The target, MAM domain-containing protein 2-like isoform X1 from Amniota (possibly a single domain of it): MYIEASNMIYGQKAQLISRLLRKTFGHQCLIFFYHMYGSGTGLLNVYLKKHGAKKETLIWRRRGEQSISWLRGLIEYTCDKSHQIIFEAMRGISIRSDIAIDDISFQRGPCKEMEETTLQSSGYSADFNEIEY

The starting nanobody: EVQLAESGGGLVEPGGSLRLSCAASGRLFSSYTMGWGRQAPGKQRELVATIFRGGRTTYVDSVKGRFTISRDNAKNTVYLQMNSLKPEDTAVYYCNAYRMSFFSPPSESWGQGTQVTVSS

The two are predicted to dock like this:
Amino acid sequence: MYIEASNMIYGQKAQLISRLLRKTFGHQCLIFFYHMYGSGTGLLNVYLKKHGAKKETLIWRRRGEQSISWLRGLIEYTCDKSHQIIFEAMRGISIRSDIAIDDISFQRGPCKEMEETTLQSSGYSADFNEIEY
Amino acid sequence: EVQLAESGGGLVEPGGSLRLSCAASGRLFSSYTMGWGRQAPGKQRELVATIFRGGRTTYVDSVKGRFTISRDNAKNTVYLQMNSLKPEDTAVYYCNAYRMSFFSPPSESWGQGTQVTVSS
């Protein structure tokens, strides 16, 4: 996976796009970890795009500096069709600022149930395409 | 860049335990997803345990329940506790460091390896 940093400007975006996912059966919890720290940090967005749809739907967003530590993101969602999850980072004021994401997974059920039970990983790994500009 | 040095390998009887250590040099240790891979003679290297930047761990099925990966960011060190060792675990074990973010090039490093031999 490759990102060309020399072409980045203010407001430039980079996307990490999942493979086509099957429709959900009930609630599904999208779990990931993100890092947004430093002056001039931009936006991290998560979209749901139904197969065949013209537009994606924003389902999660964070703006600017969040924490010096890695934070856990949890998104409880449903989708009645095949779909893709799109992580989108938008560069802020600083060309040297960065946004990182790690450990993306999906688990069946509401995010509450997973948080209350064991911390066991399901081992589910999302297939993601190369980051696009 | 990060440089990795493994230690703690050796010869152990089946059912025994070993703890591997990986010392990392560099200022950005906490920005790396860390892991352990292993390579038996004539086989491809396989990643067997991972500890992500946010602290979650994953394992391949063949070691789940027996191996535990952990990290100490203050000491720039990653550990692999290996219990209930089997002859099939015999391999050279390598520390792995991986980092990617949206606006930086990916980086991956492997250590030199440490031999683990499980034999009667």

All structures and outcomes described here are computed, and none has been measured. Numbering runs sequentially along each chain, without an antibody scheme. Because the numbers overlap, target residues are always labelled as such, and all others belong to the binder.

The site combines acidic loops with a hydrophobic patch. In the starting model, T33 of CDR1 hydrogen-bonds to target D102. In CDR2, F52 lies against target D102 and D103, while R53 forms a salt bridge with the former and R56 with the latter. CDR3 sets F102 among target A14, L16, L44, F87, A89, I99 and I101, with F103 alongside on target A89, M90 and R91. The flanking serines, S101 and S104, hydrogen-bond to target D98.

## Design 1

T33→A + F52→H + F102→L ranks far worse than the start, and the binder has no reliable placement. Alanine lacks the hydroxyl that bonded to target D102, histidine is more polar than the ring it replaces, and leucine would cover less of the hydrophobic patch. Any of these could be responsible.

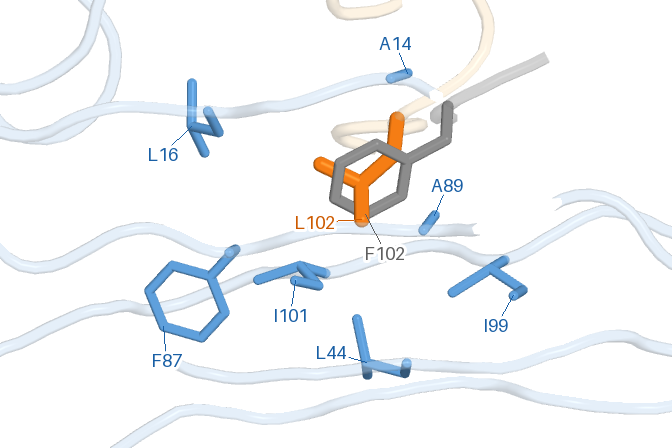
F102→L beside target L16, F87 and I101, with the old side chain gray, the new one orange and target residues blue. Only one of the repeated predictions is pictured each time, with dashes for its possible hydrogen bonds; the text counts only contacts that most of the models share.

## Design 2

With T33→V + F103→H, predicted binding is greatly reduced relative to the start. The pose is too uncertain to read, so only the old contacts can guide us. Valine keeps threonine's shape but cannot make its hydrogen bond to target D102, and histidine may suit the nonpolar surface of target M8, A14 and A89 poorly.

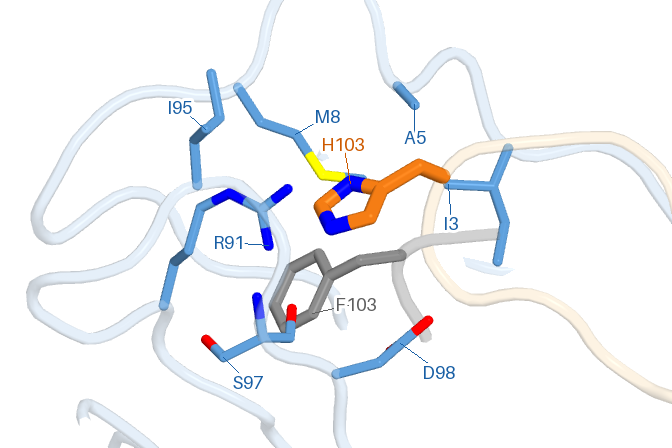
F103→H laid onto the earlier pose, near target M8, R91 and D98.

## Design 3

T33→S + S101→A + F102→Y also ranks far below the start, with no dependable pose. These look like mild mutations, but alanine removes a hydroxyl that bonded to target D98, and tyrosine brings one into largely hydrophobic surroundings. Burying a hydroxyl without a partner is costly, which may be part of the explanation.

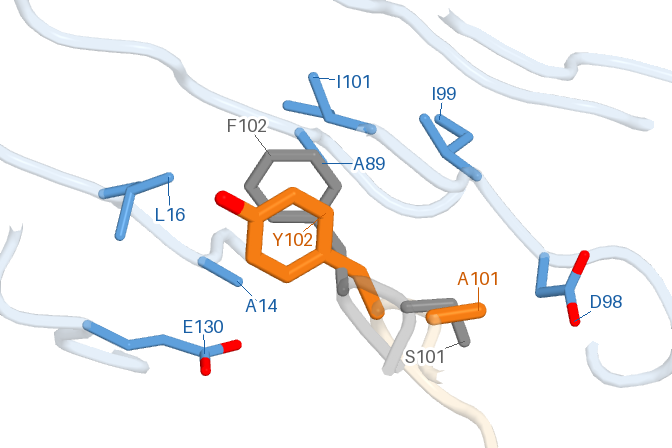
F102→Y and S101→A with target A14, L16, D98 and I99.

## Design 4

The combination T33→R + F52→H + P106→S ranks far worse, so the starting sequence stands. No clear binding mode emerges. P106 had no lasting contact with the target, which directs suspicion to the other two positions: both met target D102, and a long arginine may not fit where threonine did, despite its complementary charge.

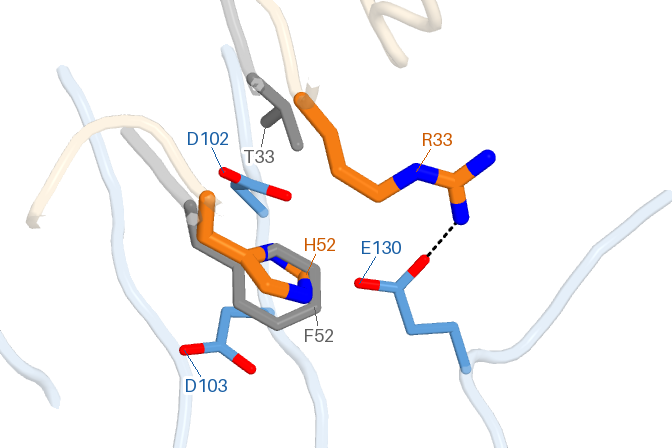
F52→H and T33→R near target D102, D103 and E130.

## Design 5

R53→V + M100→L improves predicted binding and becomes the best design so far. V53 gives up the salt bridge to target D102 but keeps its backbone hydrogen bond there, and it now touches target F33 as well as W70. A compact nonpolar side chain plausibly suits these aromatic neighbours.

The pose shifts. L100 retains the contact with target I131 and adds packing and a main-chain hydrogen bond with target I101. R56 reaches target S125, while S101 loses its bond to target D98. Either mutation could drive the gain, and both are carried forward.

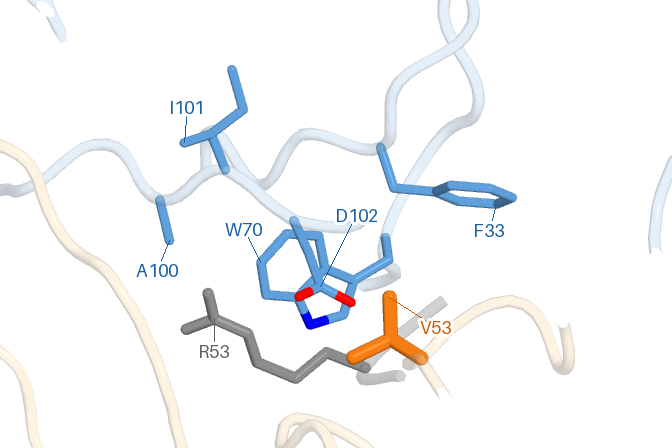
R53→V among target F33, W70 and D102.

## Design 6

G55→T + F103→Q ranks worse than design 5. The backbone bond from position 55 to target Q120 disappears. Glutamine finds a hydrogen bond to the backbone of target I99, but abandons the ring's contacts with target K13, A14, A89, M90 and R91. In the shifted pose F102 also leaves target L44. The new polar contacts apparently do not repay these losses.

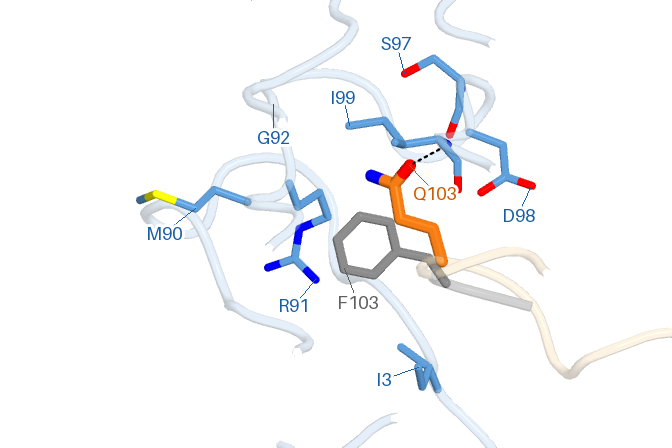
F103→Q beside target M90, R91, D98 and I99.

## Design 7

Predicted binding falls sharply with T33→K + V53→R + S101→H, and the binder cannot be placed with confidence. Arginine at 53 was compatible with the starting pose, so the reversion alone seems an unlikely cause. More probably, lysine or histidine is too bulky to replace a small hydroxyl side chain near target D102 or D98.

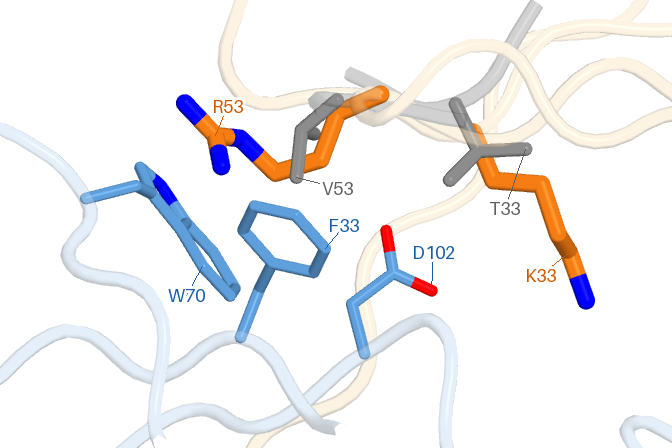
V53→R and T33→K with target F33, W70 and D102.

## Design 8

R99→P + S104→G ranks far worse than design 5. The binder adopts a different pose, with P99 against target Q107 and G104 grazing target R19. The hydrogen bonds from R99 to target H35 and from S104 to target D98 are gone. Proline restricts a backbone and glycine loosens it, so together they may reshape CDR3.

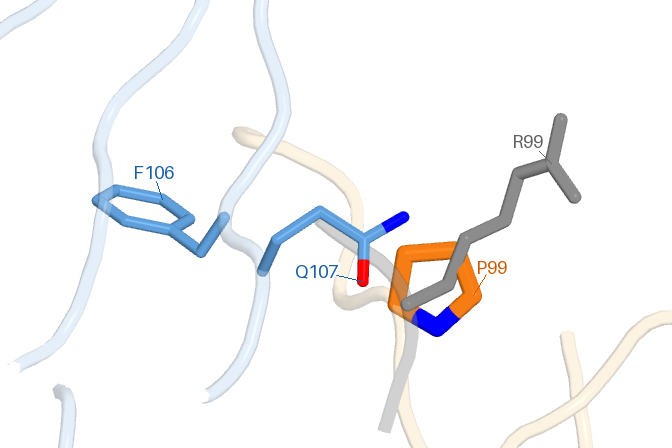
R99→P near target F106 and Q107, with the old binder laid onto the new pose.

## Design 9

For S101→Y + F102→W, predicted binding is greatly reduced and no trustworthy pose results. F102 was closely surrounded by hydrophobic side chains, with its backbone bonded to target I99. A larger indole, next to a serine enlarged to tyrosine, could crowd that arrangement, even though tryptophan is itself largely nonpolar.

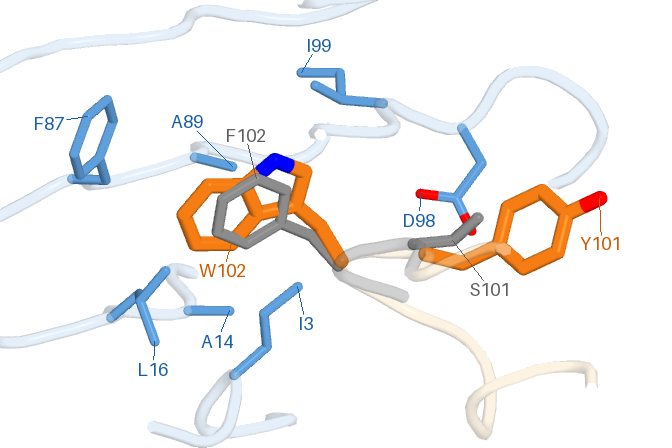
F102→W and S101→Y among target L16, F87, A89 and D98.

## Design 10

L100→Q + S104→E + P105→K ranks far worse, leaving the binder's position unresolved. Glutamine would put an amide where leucine met target I101 and I131. Glutamate would bring a negative charge to target D98, where serine made a hydrogen bond. Both are plausible penalties, whereas P105 had no persistent contact to lose.

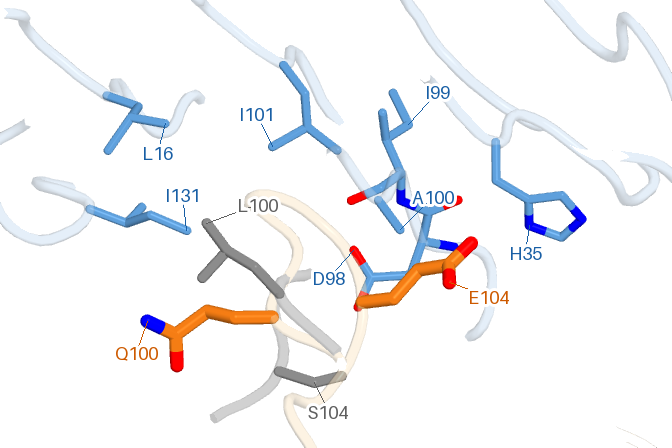
L100→Q and S104→E laid onto the earlier pose, near target D98, I101 and I131.

## Design 11

G54→D + S101→Q reduces predicted binding. Aspartate makes fuller contact with target F33 than glycine did, but its carboxylate sits close to target D102 and D103, and repulsion probably outweighs the packing. Q101 only brushes the surface, much as serine did. L100 and F102 also lose contact with target I131.

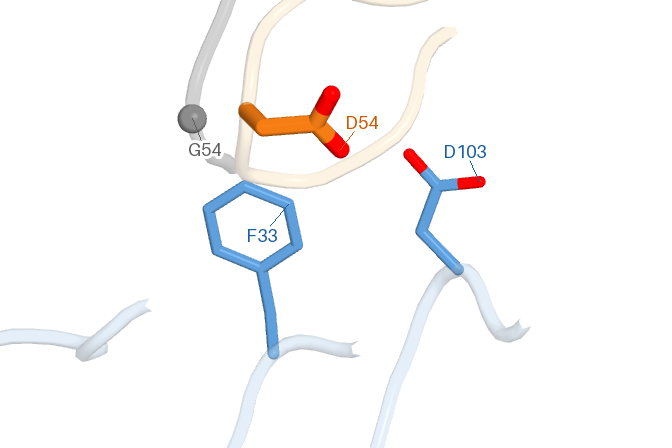
G54→D next to target F33 and D103.

## Design 12

V53→R + F103→R ranks far below design 5. As the pose shifts, R103 leaves the surface that phenylalanine covered and merely skims target I9. R53 loses target F33 without recovering its original salt bridge, and L100 loses its main-chain bond to target I101. As in design 6, a polar chain seems a poor substitute for the ring at 103, though the reversion may contribute.

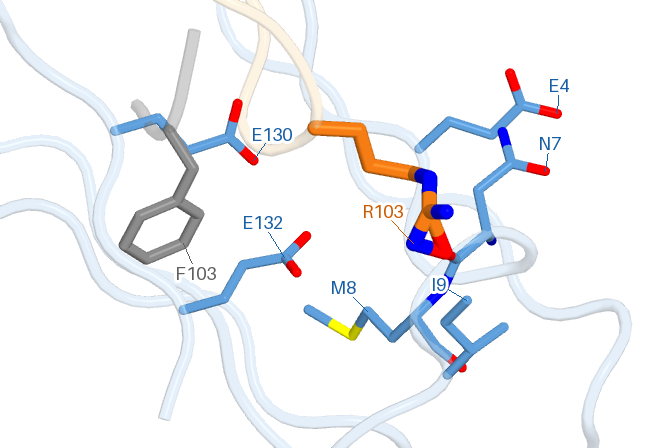
F103→R near target M8, I9 and E132, with the old binder laid onto the new pose.

## Design 13

With R99→P + S104→P, predicted binding is greatly reduced, and the model settles on no reliable pose. Prolines cannot reproduce the side-chain hydrogen bonds to target H35 and D98. R99→P is shared with design 8, hinting that CDR3 tolerates it poorly, although neither design isolates it.

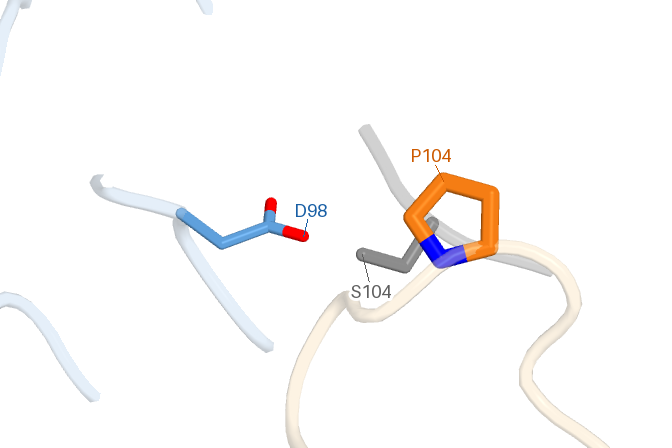
S104→P laid onto the earlier pose, beside target D98.

## Design 14

G54→Y + L100→F + F102→M ranks worse than design 5. Y54 rests on target F33, but V53 loses that contact in the shifted pose. F100 moves to target L16 and forfeits the main-chain bond to target I101. M102 keeps much of the hydrophobic patch and the backbone bond to target I99, yet loses target L44, I131 and Y133. Shape appears to matter here as well as hydrophobicity.

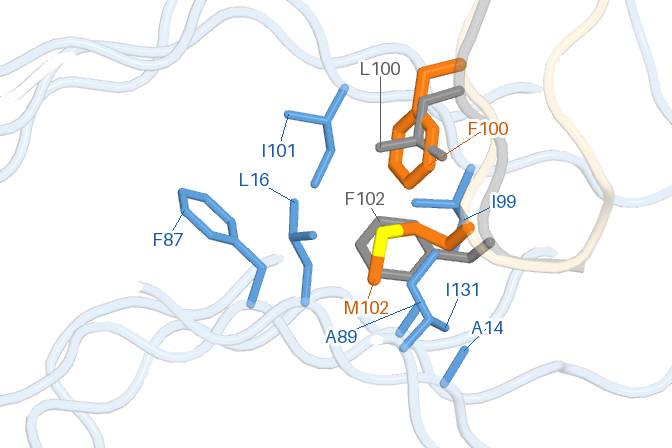
F102→M and L100→F among target L16, F87, I101 and I131.

## Design 15

Predicted binding drops steeply for F52→L + R56→E, with no credible pose to inspect. Reversing the charge at 56 would turn a salt bridge with target D103 into repulsion, the likeliest explanation. Leucine also removes the flat ring that lay against target D102 and D103.

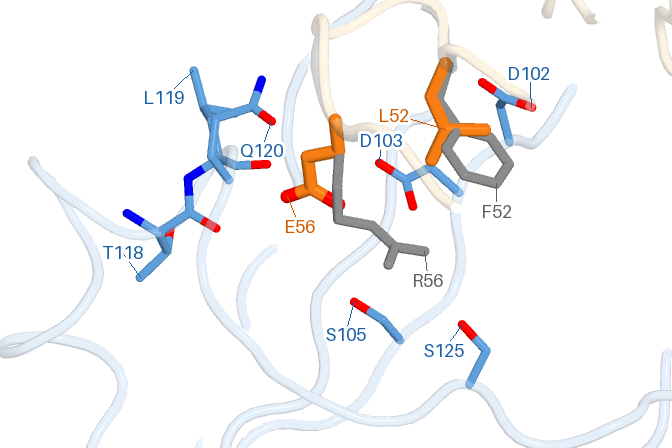
R56→E and F52→L laid onto the earlier pose, near target D102, D103 and S125.

## Design 16

R99→H + S104→P ranks better than design 5 and takes over as the best design so far. Histidine trades arginine's bond to target H35 for packing on target W70 and a hydrogen bond to target D98. P104 only grazes that aspartate, so H99 may be taking over the serine's role. S31 gains a bond to target W70, while R56 loses target S125 and F102 loses target L44.

Design 13 differs from this one only at 99. Histidine is therefore strongly favored over proline there, and proline at 104 is acceptable in its company.

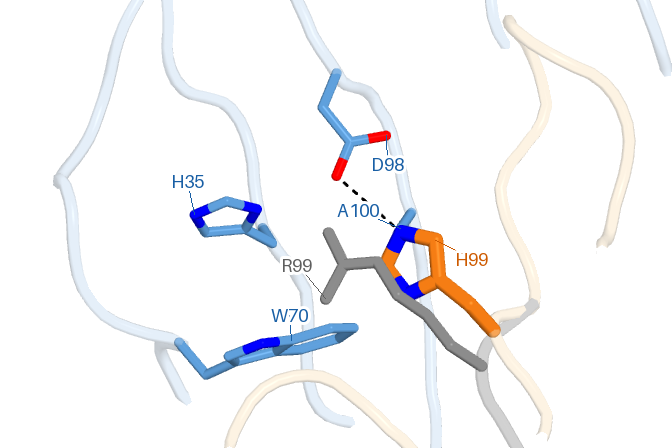
R99→H with target H35, W70 and D98.

## Design 17

F52→N + G54→N ranks far worse than design 16. Both asparagines hydrogen-bond to target D103, and N54 touches target F33. However, the ring's packing at 52 is gone, V53 loses target F33 and its backbone bond to target D102, and R56 no longer lies against target D103. The added hydrogen bonds seem unable to compensate for a less snug CDR2.

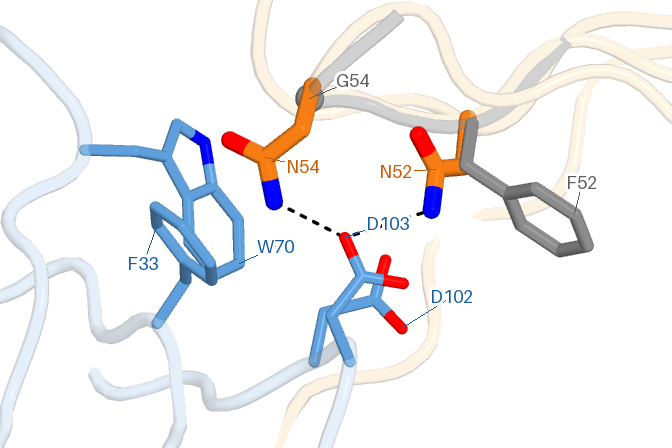
F52→N and G54→N near target F33, D102 and D103, with the old binder laid onto the new pose.

## Design 18

G54→A + P105→K + S107→E improves predicted binding over design 16, and all three are kept. Alanine settles on target F33, which V53 now leaves, and brings no charge toward the nearby aspartates. S101 regains its bond to target D98, and the P104 backbone bonds to target Y133. K105 scarcely reaches the target and E107 makes no stable contact, so any contribution from them is unexplained by direct contacts. The new methyl is a reasonable candidate, but it is not tested alone.

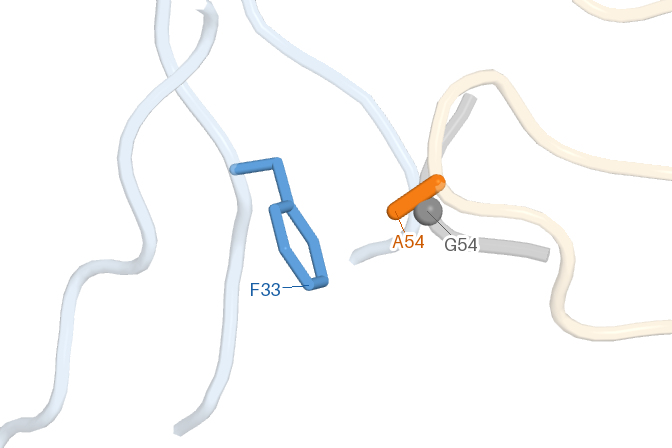
G54→A beside target F33.

## The resulting nanobody

Design 18 is the best overall. It carries R53→V + G54→A + R99→H + M100→L + S104→P + P105→K + S107→E, ranks far better than the start, and has a confidently predicted interface.

Its sequence: EVQLAESGGGLVEPGGSLRLSCAASGRLFSSYTMGWGRQAPGKQRELVATIFVAGRTTYVDSVKGRFTISRDNAKNTVYLQMNSLKPEDTAVYYCNAYHLSFFPKPEESWGQGTQVTVSS

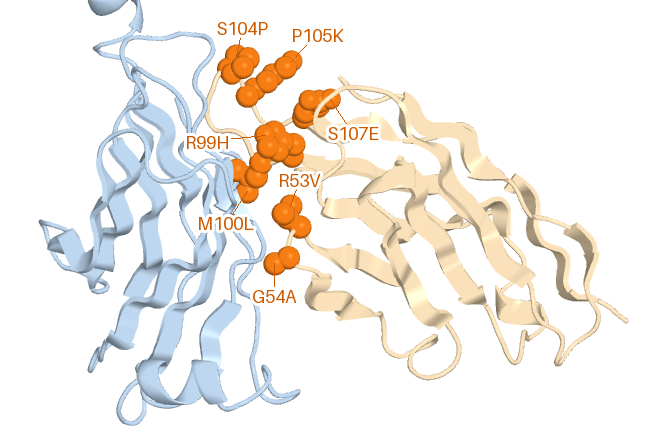
The whole final complex, with the target pale blue, the binder pale orange and side chains that differ from the start as orange spheres.

## What this target wants

The predictions favor a hydrophobic CDR3 that pairs with the target's backbone. L100 and F102 make main-chain bonds to target I101 and I99 respectively, F102 covers the patch around target A14, L16 and A89, and F103 extends over target M90 and R91. Every design that replaces either phenylalanine ranks worse. Around them, the models favor histidine at 99, between target W70 and D98, and a small hydroxyl side chain at 101.

At target D102 and D103, the favored arrangement is threonine at 33, an aromatic ring at 52 and a positive charge at 56. Small nonpolar residues at 53 and 54 suit target W70 and F33, even at the price of a salt bridge.

The predictions argue against acidic residues at 54, 56 or 104, near the target's aspartates, and against bulk at 33 or 101, polar replacements at 100 or 103, and proline at 99. Since the mutations come in groups, most of these preferences are inferences. Taken together, they favor preserving close packing and backbone pairing over trading either for a new side-chain hydrogen bond.